# Reshaping an antibody interface on PulF

The target is PulF, a component of the type II secretory pathway, possibly represented here by one domain: MTMDAQADSKAAQPKEPEMSEERPEKTKRPQQVYTLVVEVGRHDGDGLPDNATGAALLCYASGVDEAEAVRETVAILKQADMAPLDVTGYGTLEDRLRDGPEVSDEEHELMERALAENSVVVAQVTPFTGDNA

The starting binder is an antibody Fv: VH: DVQLQESGPSLVKPSQTLSLTCSVTGDSITRRAWSWIRKFPGNRLEYMGYVYPDGDAYYNPSLKSRISITRDTSKNQYYLDLNSVTTEDTATYYCANRRLDYWGQGTLVTVSA VL: DIVLTQSPATLSVTPGNSVSLSCRASQSVRNFLHWYQQKSHESPRLLIKFANTRESGIPSRFSGSGSGTDFTLSINSVETEDFGMYFCQQDYTNYLTFGGGTKLEIK

Predicted starting complex, target first:
């Protein structure tokens, strides 16, 4: 399930080139894509199985920093009638490519989509059922 | 290891606003939901409300017109404001995460003329 | 507005004996029932989550059972450090509630 964040109008336009020969960045701020695992509780209308105590959601979220990525992910999950209670961060795509955990091709594609659309992608929902410790 | 510590006045007069601070160390307050709970004389516990990681707060309906829970992420603190207190609000106040597995030490607040 | 009723209100026990504490919910809370211990001048401490899952660091003499409306906390071979208050708490609904507590005291 994909939840789109609003594309912020990237406000700053370069006024004019200075004497430096820096190539203009594409007009966007340096966004990165973060891997987050969000633990949710239960909330009416959350779509989780009746026997679940909650769920872990694997999310890829665009942001200029982790705090923004977390804030936007939590807001979107609340709009989807979920109760996001805890967030664990696993870093950016670059962090994961360097340090792990390993990134599959499918996972990489979802992360690229979240970044390109400046959005949040929910890649996996793992309900906690019965015997969760 | 997450640690929480309450601070604020121990004595508040009736009709005033009770204001408490919870200072959190060991984790960023932006990553969890955080709660306020109180224990009345006689050992009855009441869940007061919580704030989500994005800063939105939700309150026990019995307190909804009087309670506010807010955050300052730059200080890693969150706050309780309880308006128009009476002697019935005398209690030990605790901060905790929403799952209630990390608790502060508690602070006794007495409401008295 | 789920009411949790704990019984007995006070339970006197000789160290070494085993006890069971009861918590009854006014409607089903499935397994969204948790147990806390609070000793004098301390904060509540989570013992059992989701009816039967012991929190890390909690001695194995504590166990929980039940589902729906009837729940039990069991303490095998009570030790002197176990005396204090015990509360059940539900989070099945957004209006979290606590039971009235059971005081465990030395006989």
């Amino acid at each position: 399930m994909t939840m789109d964040a609003q594309a912020d109008s990237k406000a700053a336009q370069p006024k004019e080139p200075e004497m430096s020969e820096e190539r203009p960045e594409k007009t966007k701020r340096p966004q990165q894509v973060y891997t987050l695992v969000v633990e949710v509780g239960r909330h009416d209308g959350d779509g989780l199985p009746d026997n679940a105590t909650g769920a872990a959601l694997l999310c890829y979220a665009s942001g200029v920093d982790e705090a923004e990525a977390v804030r936007e992910t939590v807001a979107i999950l609340k709009q989807a009638d979920m109760a996001p209670l805890d967030v664990t961060g696993y870093g950016t795509l670059e962090d994961r490519l360097r340090d792990g955990p390993e990134v599959s091709d499918e996972e990489h594609e979802l992360m690229e989509r979240a970044l390109a659309e400046n959005s949040v992608v929910v890649a996996q929902v793992t309900p906690f059922t019965g015997d969760n410790a | 290891d997450v640690q929480l510590q309450e601070s604020g006045p121990s004595l508040v007069k009736p009709s005033q606003t009770l204001s408490l601070t919870c200072s959190v160390t060991g984790d960023s307050i932006t990553r969890r939901a955080w709660s306020w709970i109180r224990k009345f004389p006689g050992n009855r516990l009441e869940y007061m409300g919580y704030v989500y990681p994005d800063g939105d707060a939700y309150y026990n309906p019995s307190l909804k017109s009087r309670i506010s829970i807010t955050r300052d992420t730059s200080k890693n603190q969150y706050y309780l404001d309880l308006n128009s207190v009476t002697t019935e609000d005398t209690a030990t106040y605790y901060c905790a995460n929403r799952r209630l597995d990390y608790w502060g030490q508690g602070t006794l607040v007495t409401v008295s003329a | 507005d789920i009411v949790l009723t704990q019984s007995p209100a006070t339970l006197s026990v000789t160290p070494g004996n085993s006890v069971s504490l009861s918590c009854r919910a006014s409607q089903s809370v499935r397994n969204f029932l948790h147990w806390y211990q609070q000793k004098s001048h301390e904060s509540p401490r989570l013992l059992i989550k989701f009816a039967n899952t012991r929190e890390s660091g909690i001695p194995s003499r504590f166990s929980g059972s039940g589902s729906g409306t009837d729940f039990t906390l069991s303490i095998n071979s009570v030790e002197t450090e176990d005396f204090g208050m015990y509360f059940c708490q539900q989070d099945y609904t957004n209006y979290l509630t606590f039971g009235g507590g059971t005081k465990l005291e030395i006989k």

Numbering is sequential along each chain. Antibody residues carry a VH or VL label, and unlabelled residues belong to the target. All structures and effects are computed by comparing predicted interfaces, not measured.

VH lies along the target strand Leu85–Val87, pairing backbone to backbone, and reaches Glu39 and the helix bearing Val70, Val74 and Lys78. VL faces the loop region from Arg42 to Thr53. Each mutant is built on and compared with the parent, the best design so far.

## The strand and its neighboring helix

The first mutant combines VH p.Arg31Asn, VH p.Arg32Lys and VL p.Phe32Asn. The arginines form salt bridges with Glu66 and Asp86, respectively, and the phenylalanine rests against Arg42 and Thr53. The set seems favorable to predicted binding and becomes the parent. The pose shifts: VH Asn31 touches Val70 and Val87, keeping the backbone hydrogen bond to Val87, while VH Pro53 moves from Val74 to Pro84 and Leu85. Both salt bridges go, so the new fit may matter more than those charge pairs.

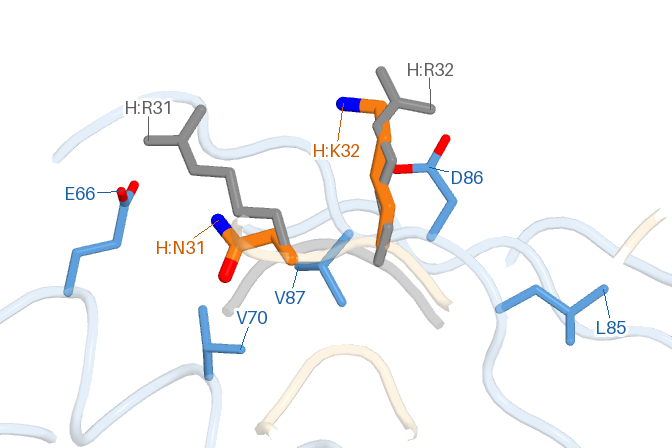
VH p.Arg31Asn and p.Arg32Lys near Glu66, Val70, Asp86 and Val87, with old side chains gray, new ones orange and target residues blue. Dashes in these pictures mark polar contacts in a single prediction; the description keeps to bonds found in a majority of the models.

Next come VH p.Lys32Pro and VL p.Tyr92Phe. The lysine lies against Asp86, and the tyrosine grazes Arg42, His43 and Asp44. The predicted interface is far worse than the parent's, and no reliable pose emerges. Proline may distort CDR-H1 between the residues that pair with the target strand, although the missing tyrosine hydroxyl could also contribute.

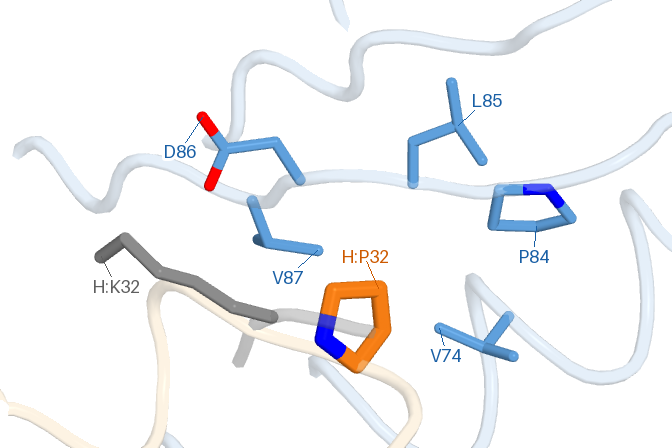
VH p.Lys32Pro near Leu85, Asp86 and Val87.

VH p.Asn31Ser is paired with VL p.Asn31Asp. The VH asparagine contacts Val70 and Val87, whereas the VL one only brushes Asn51 and Thr53. Modelled binding is worse than the parent's. VH Ser31 keeps the backbone bond but no longer packs against either valine, perhaps because it is too short. VL Asp31 stays peripheral.

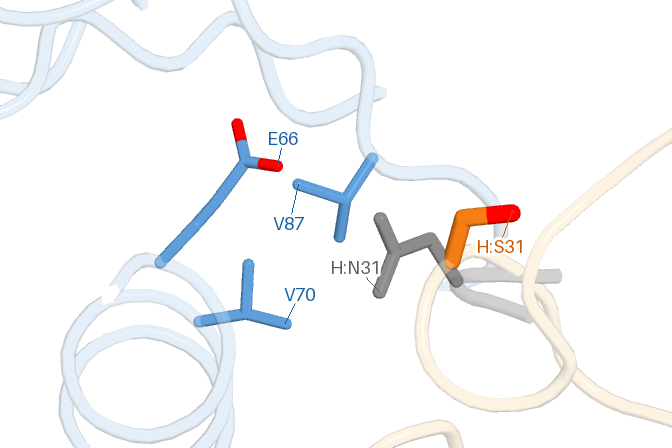
VH p.Asn31Ser near Glu66, Val70 and Val87.

VH p.Tyr52Thr and VL p.Phe50Ser replace two aromatic rings, one against Lys78 and Pro84, the other against Thr53. Together they appear to strongly disfavor predicted binding. The smaller side chains hardly reach Lys78 and Thr53, suggesting a loss of buried surface at both sites.

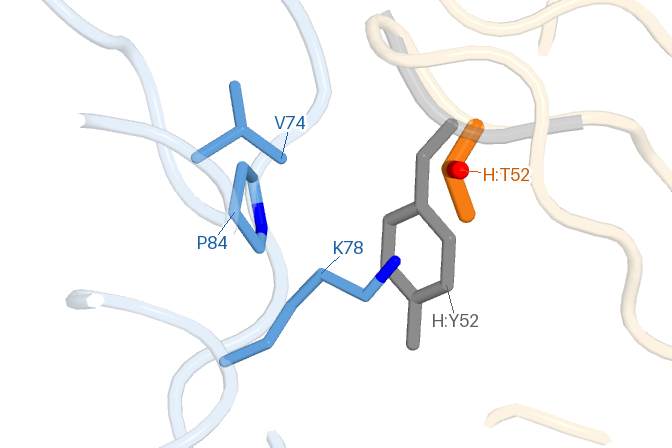
VH p.Tyr52Thr near Val74, Lys78 and Pro84.

VH p.Asn31Ile alters the contact with Val70 and Val87, while VH p.Asp56Thr removes a salt-bridge partner of Lys78. The pair seems highly unfavorable to computed binding, and the antibody cannot be placed with confidence. The lost charge could be responsible, as could isoleucine's branching close to the paired backbone.

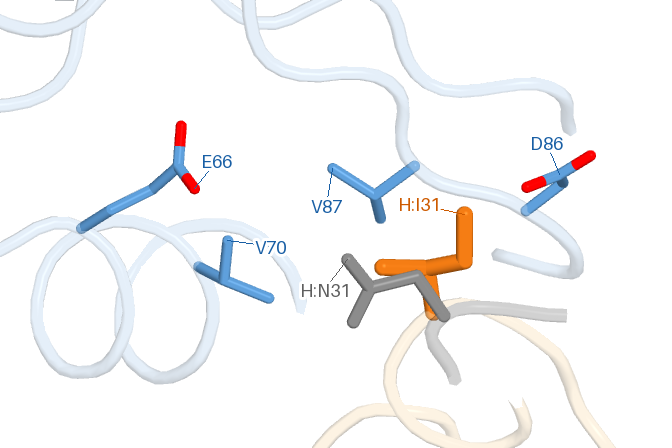
VH p.Asn31Ile near Glu66, Val70 and Val87.

Another mutant carries VH p.Asn31Phe, VL p.Phe50Leu and VL p.Thr93Glu. The asparagine touches the same valines, the phenylalanine touches Thr53, and the threonine has no steady partner. Its modelled interface is worse than the parent's. VH Phe31 keeps the old contacts and adds Glu66, VL Leu50 still meets Thr53, and VL Glu93 skims His43. These contacts do not explain the decline.

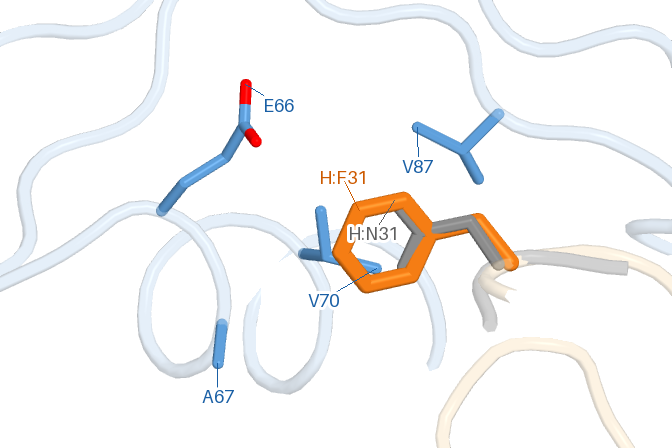
VH p.Asn31Phe near Glu66, Ala67, Val70 and Val87.

## The loops facing VL

VL p.Arg30Ser and VL p.Asn31Ser both fall in CDR-L1. The arginine forms a salt bridge with Asp50 but also sits near the positive Arg42, and the asparagine makes only glancing contacts with Asn51 and Thr53. Predicted binding is better than the parent's, and both changes are carried forward. The serines make little contact, but VL Asn32 now hydrogen-bonds to the Thr53 backbone, and VH Tyr50 meets Leu85. Relieving charge repulsion may let the loop settle, outweighing the lost salt bridge.

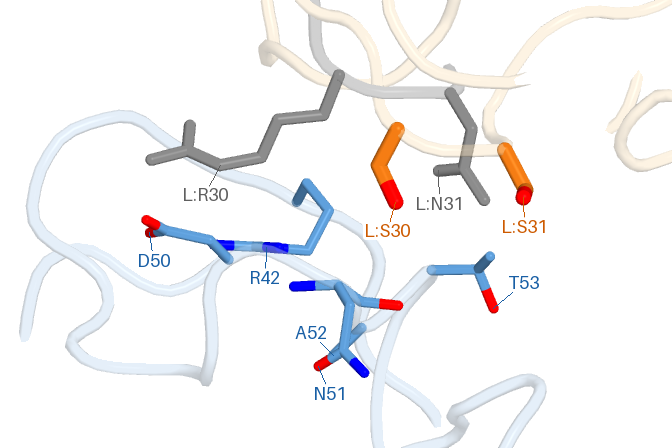
VL p.Arg30Ser and p.Asn31Ser near Arg42, Asp50, Asn51 and Thr53.

VL p.Ser30Val, p.Ser31Thr and p.Asn94Gly follow. The serines lightly touch the Asp50–Thr53 stretch, while the asparagine hydrogen-bonds to His43 and, through its backbone, to Arg42. As a group, they appear to disfavor modelled binding. VL Val30 gains packing on Asp50 and Asn51, but VL Gly94 loses the hydrogen bonds. Glycine's flexibility and lack of a side chain plausibly loosen CDR-L3.

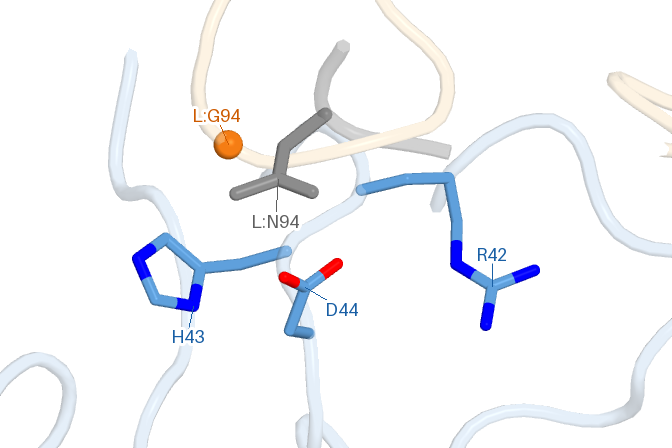
VL p.Asn94Gly near Arg42, His43 and Asp44.

## Around Pro84 and Leu85

VH p.Asn31Val and VH p.Tyr52Phe alter the residues resting on Val70 and Val87, and on Lys78 and Pro84, respectively. They seem unfavorable to predicted binding. VH Phe52 retains the ring's contacts and adds Ala83, but VH Val31 loses Val70, and both VH Tyr50 and VH Pro53 leave Leu85. Thinner packing over these hydrophobic residues is a possible cause.

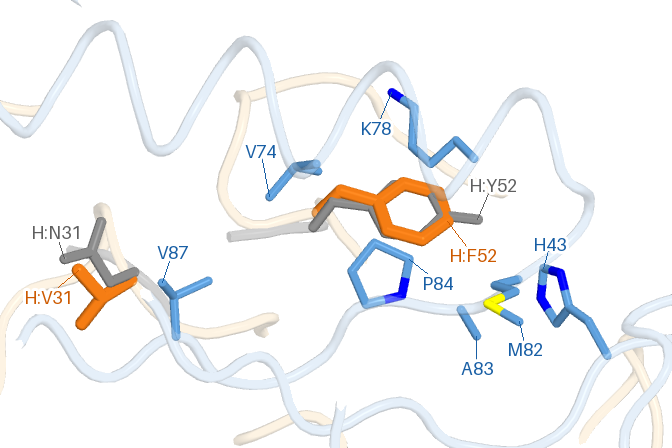
VH p.Tyr52Phe and p.Asn31Val near Lys78, Ala83, Pro84 and Val87.

VH p.Lys32Tyr comes with VH p.Tyr52Val. In this parent the lysine only grazes Leu85 and Asp86, and the tyrosine lies against Lys78 and Pro84. The computed interface is much worse, with no dependable pose. Losing the ring at VH 52 is one suspect, and added bulk beside the strand is another.

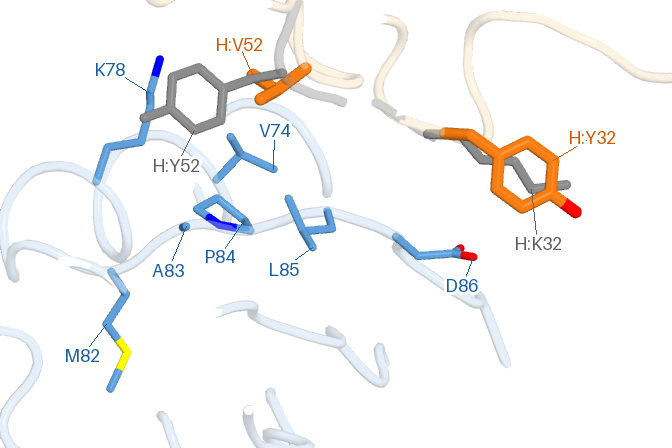
VH p.Tyr52Val and p.Lys32Tyr, overlaid on the parent's pose, near Lys78, Pro84, Leu85 and Asp86.

VH p.Ala33Phe joins VL p.Asp91Asn and VL p.Tyr92Leu. The alanine packs against Leu85 and pairs with its backbone. The aspartate brushes Arg42, while the tyrosine rests on Arg42 and hydrogen-bonds to the Asp50 backbone. Binding is predicted to be far worse than the parent's. VH Phe33 spreads over Pro84, Leu85 and Asp86, the pose shifts, and the backbone pairing with Leu85 and Val87 disappears. The ring may pry the chains apart, though VL Leu92 also loses the bond to Asp50.

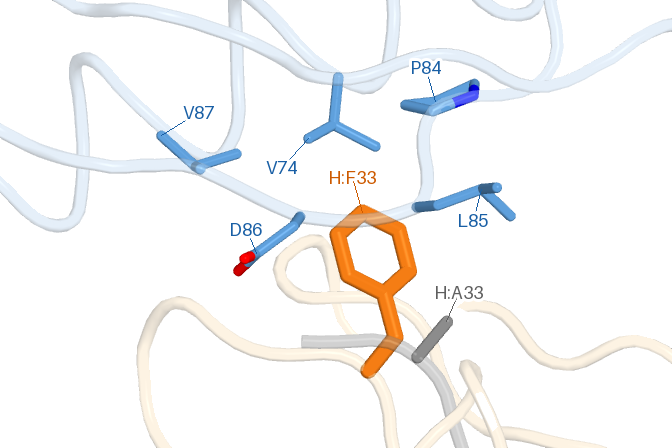
VH p.Ala33Phe near Pro84, Leu85, Asp86 and Val87.

## Glu39 and the flanks of the site

VH p.Asn31Leu revisits the contact with Val70 and Val87, and VH p.Arg99Tyr replaces an arginine that forms a salt bridge with Glu39. Jointly, they appear to favor predicted binding, and this mutant becomes the parent. VH Leu31 preserves the contacts with a nonpolar side chain suited to valines. VH Tyr99 hydrogen-bonds to Glu39 and also packs against Leu85, probably serving a polar and a hydrophobic partner at once. Their separate contributions are unknown.

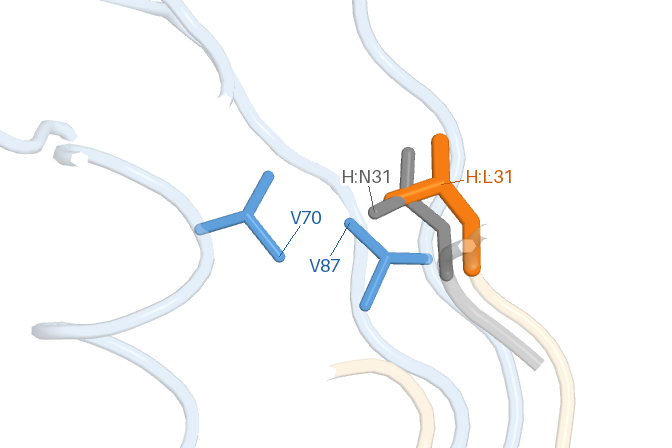
VH p.Asn31Leu near Val70 and Val87.

VH p.Tyr99His is tried with VL p.Asn94Ser. The tyrosine spans Glu39 and Leu85, and the asparagine contacts His43 and the Arg42 backbone. The combination seems unfavorable to modelled binding. VL Ser94 retains those contacts and VH His99 still bonds to Glu39, but VH His99 and VH Pro53 both lose Leu85. The smaller, more polar ring may cover that leucine less well.

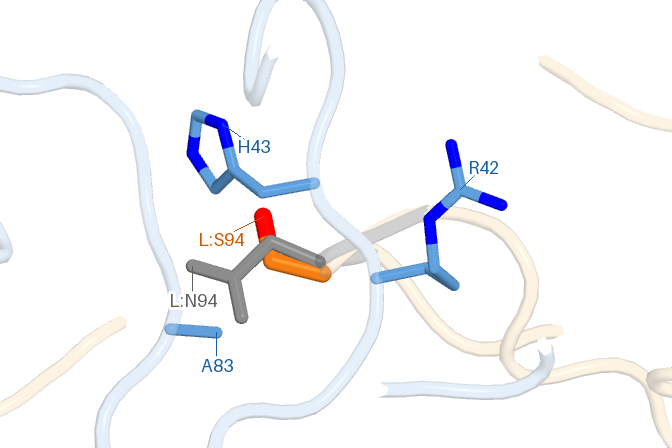
VL p.Asn94Ser near Arg42, His43 and Ala83.

VH p.Tyr52Gln, VH p.Arg98Met and VL p.Ser31Val replace residues that touch Lys78 and Pro84, Leu85, and (faintly) Thr53, respectively. The predicted interface is far worse than the parent's. VH Met98 and VL Val31 keep similar contacts, while VH Gln52 hydrogen-bonds to Lys78 but gives up Pro84. That bond may be a poor substitute for a broad ring, although the other changes could share the cost.

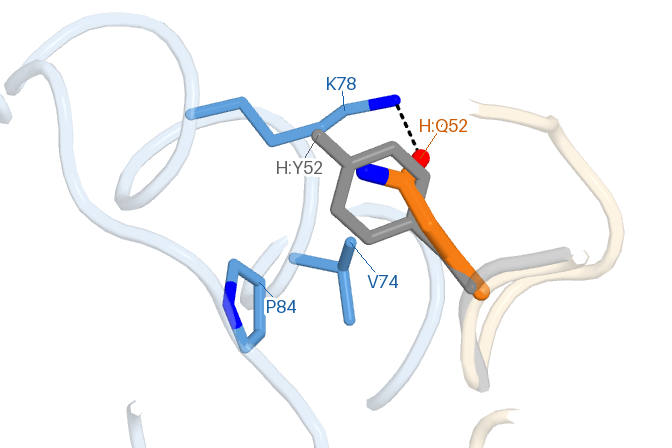
VH p.Tyr52Gln near Val74, Lys78 and Pro84.

VH p.Leu31Arg and VL p.Asn94Gln act on the contacts with Val70 and Val87, and with Arg42 and His43. Computed binding is about on par with the parent's, so the parent stays. VH Arg31 keeps both valines and forms a salt bridge with Glu66, and VL Gln94 adds a hydrogen bond to the Asp44 backbone. These gains may be offset as VH Tyr50 and VH Pro53 lose Leu85.

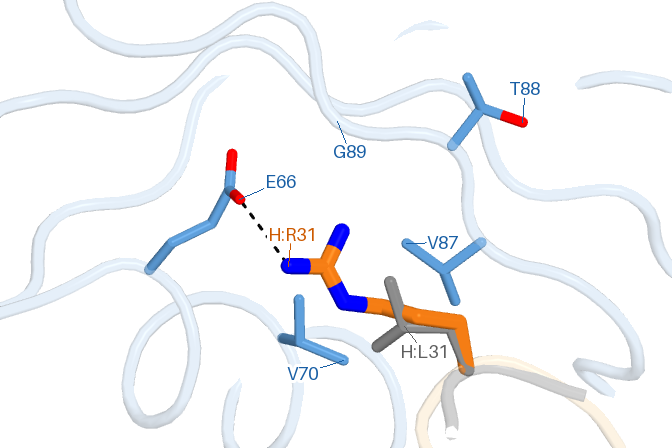
VH p.Leu31Arg near Glu66, Val70 and Val87.

## What the target wants

The best design carries VH p.Arg31Leu, p.Arg32Lys and p.Arg99Tyr with VL p.Arg30Ser, p.Asn31Ser and p.Phe32Asn. Its interface is confidently modelled, and it is predicted to bind far better than the start.

Its sequences are: VH: DVQLQESGPSLVKPSQTLSLTCSVTGDSITLKAWSWIRKFPGNRLEYMGYVYPDGDAYYNPSLKSRISITRDTSKNQYYLDLNSVTTEDTATYYCANRYLDYWGQGTLVTVSA VL: DIVLTQSPATLSVTPGNSVSLSCRASQSVSSNLHWYQQKSHESPRLLIKFANTRESGIPSRFSGSGSGTDFTLSINSVETEDFGMYFCQQDYTNYLTFGGGTKLEIK

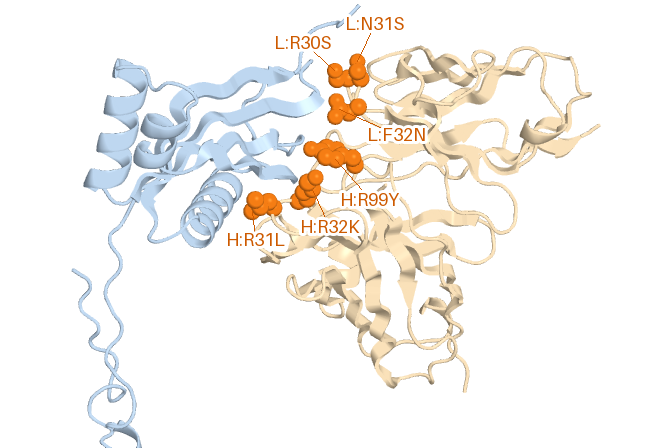
The whole final complex, with the target pale blue, the antibody pale orange and side chains that differ from the start as orange spheres.

Changes always came in groups, so preferences at single positions are inferences. The predictions favor backbone pairing of VH 31 and VH 33 with Val87 and Leu85, with a small alanine at VH 33. At VH 31, leucine suits Val70 and Val87, and arginine may be tolerated. They also favor surrounding Leu85 with VH Tyr50, Pro53, Arg98 and Tyr99, the last also bonding to Glu39. Lys78 appears to suit the ring of VH Tyr52 and the negative charges of VH Asp54 and Asp56.

In VL, the predictions favor small polar residues at 30–32, Phe50 against Thr53, and Tyr92 and Asn94 hydrogen-bonding to the target's loop backbone. They argue against positive charge at VL 30 near Arg42, glycine at VL 94, proline or bulky rings at VH 32–33, short or β-branched residues at VH 31, and replacing VH Tyr52. An extra salt bridge offers no predicted advantage here when packing on Leu85 is lost with it.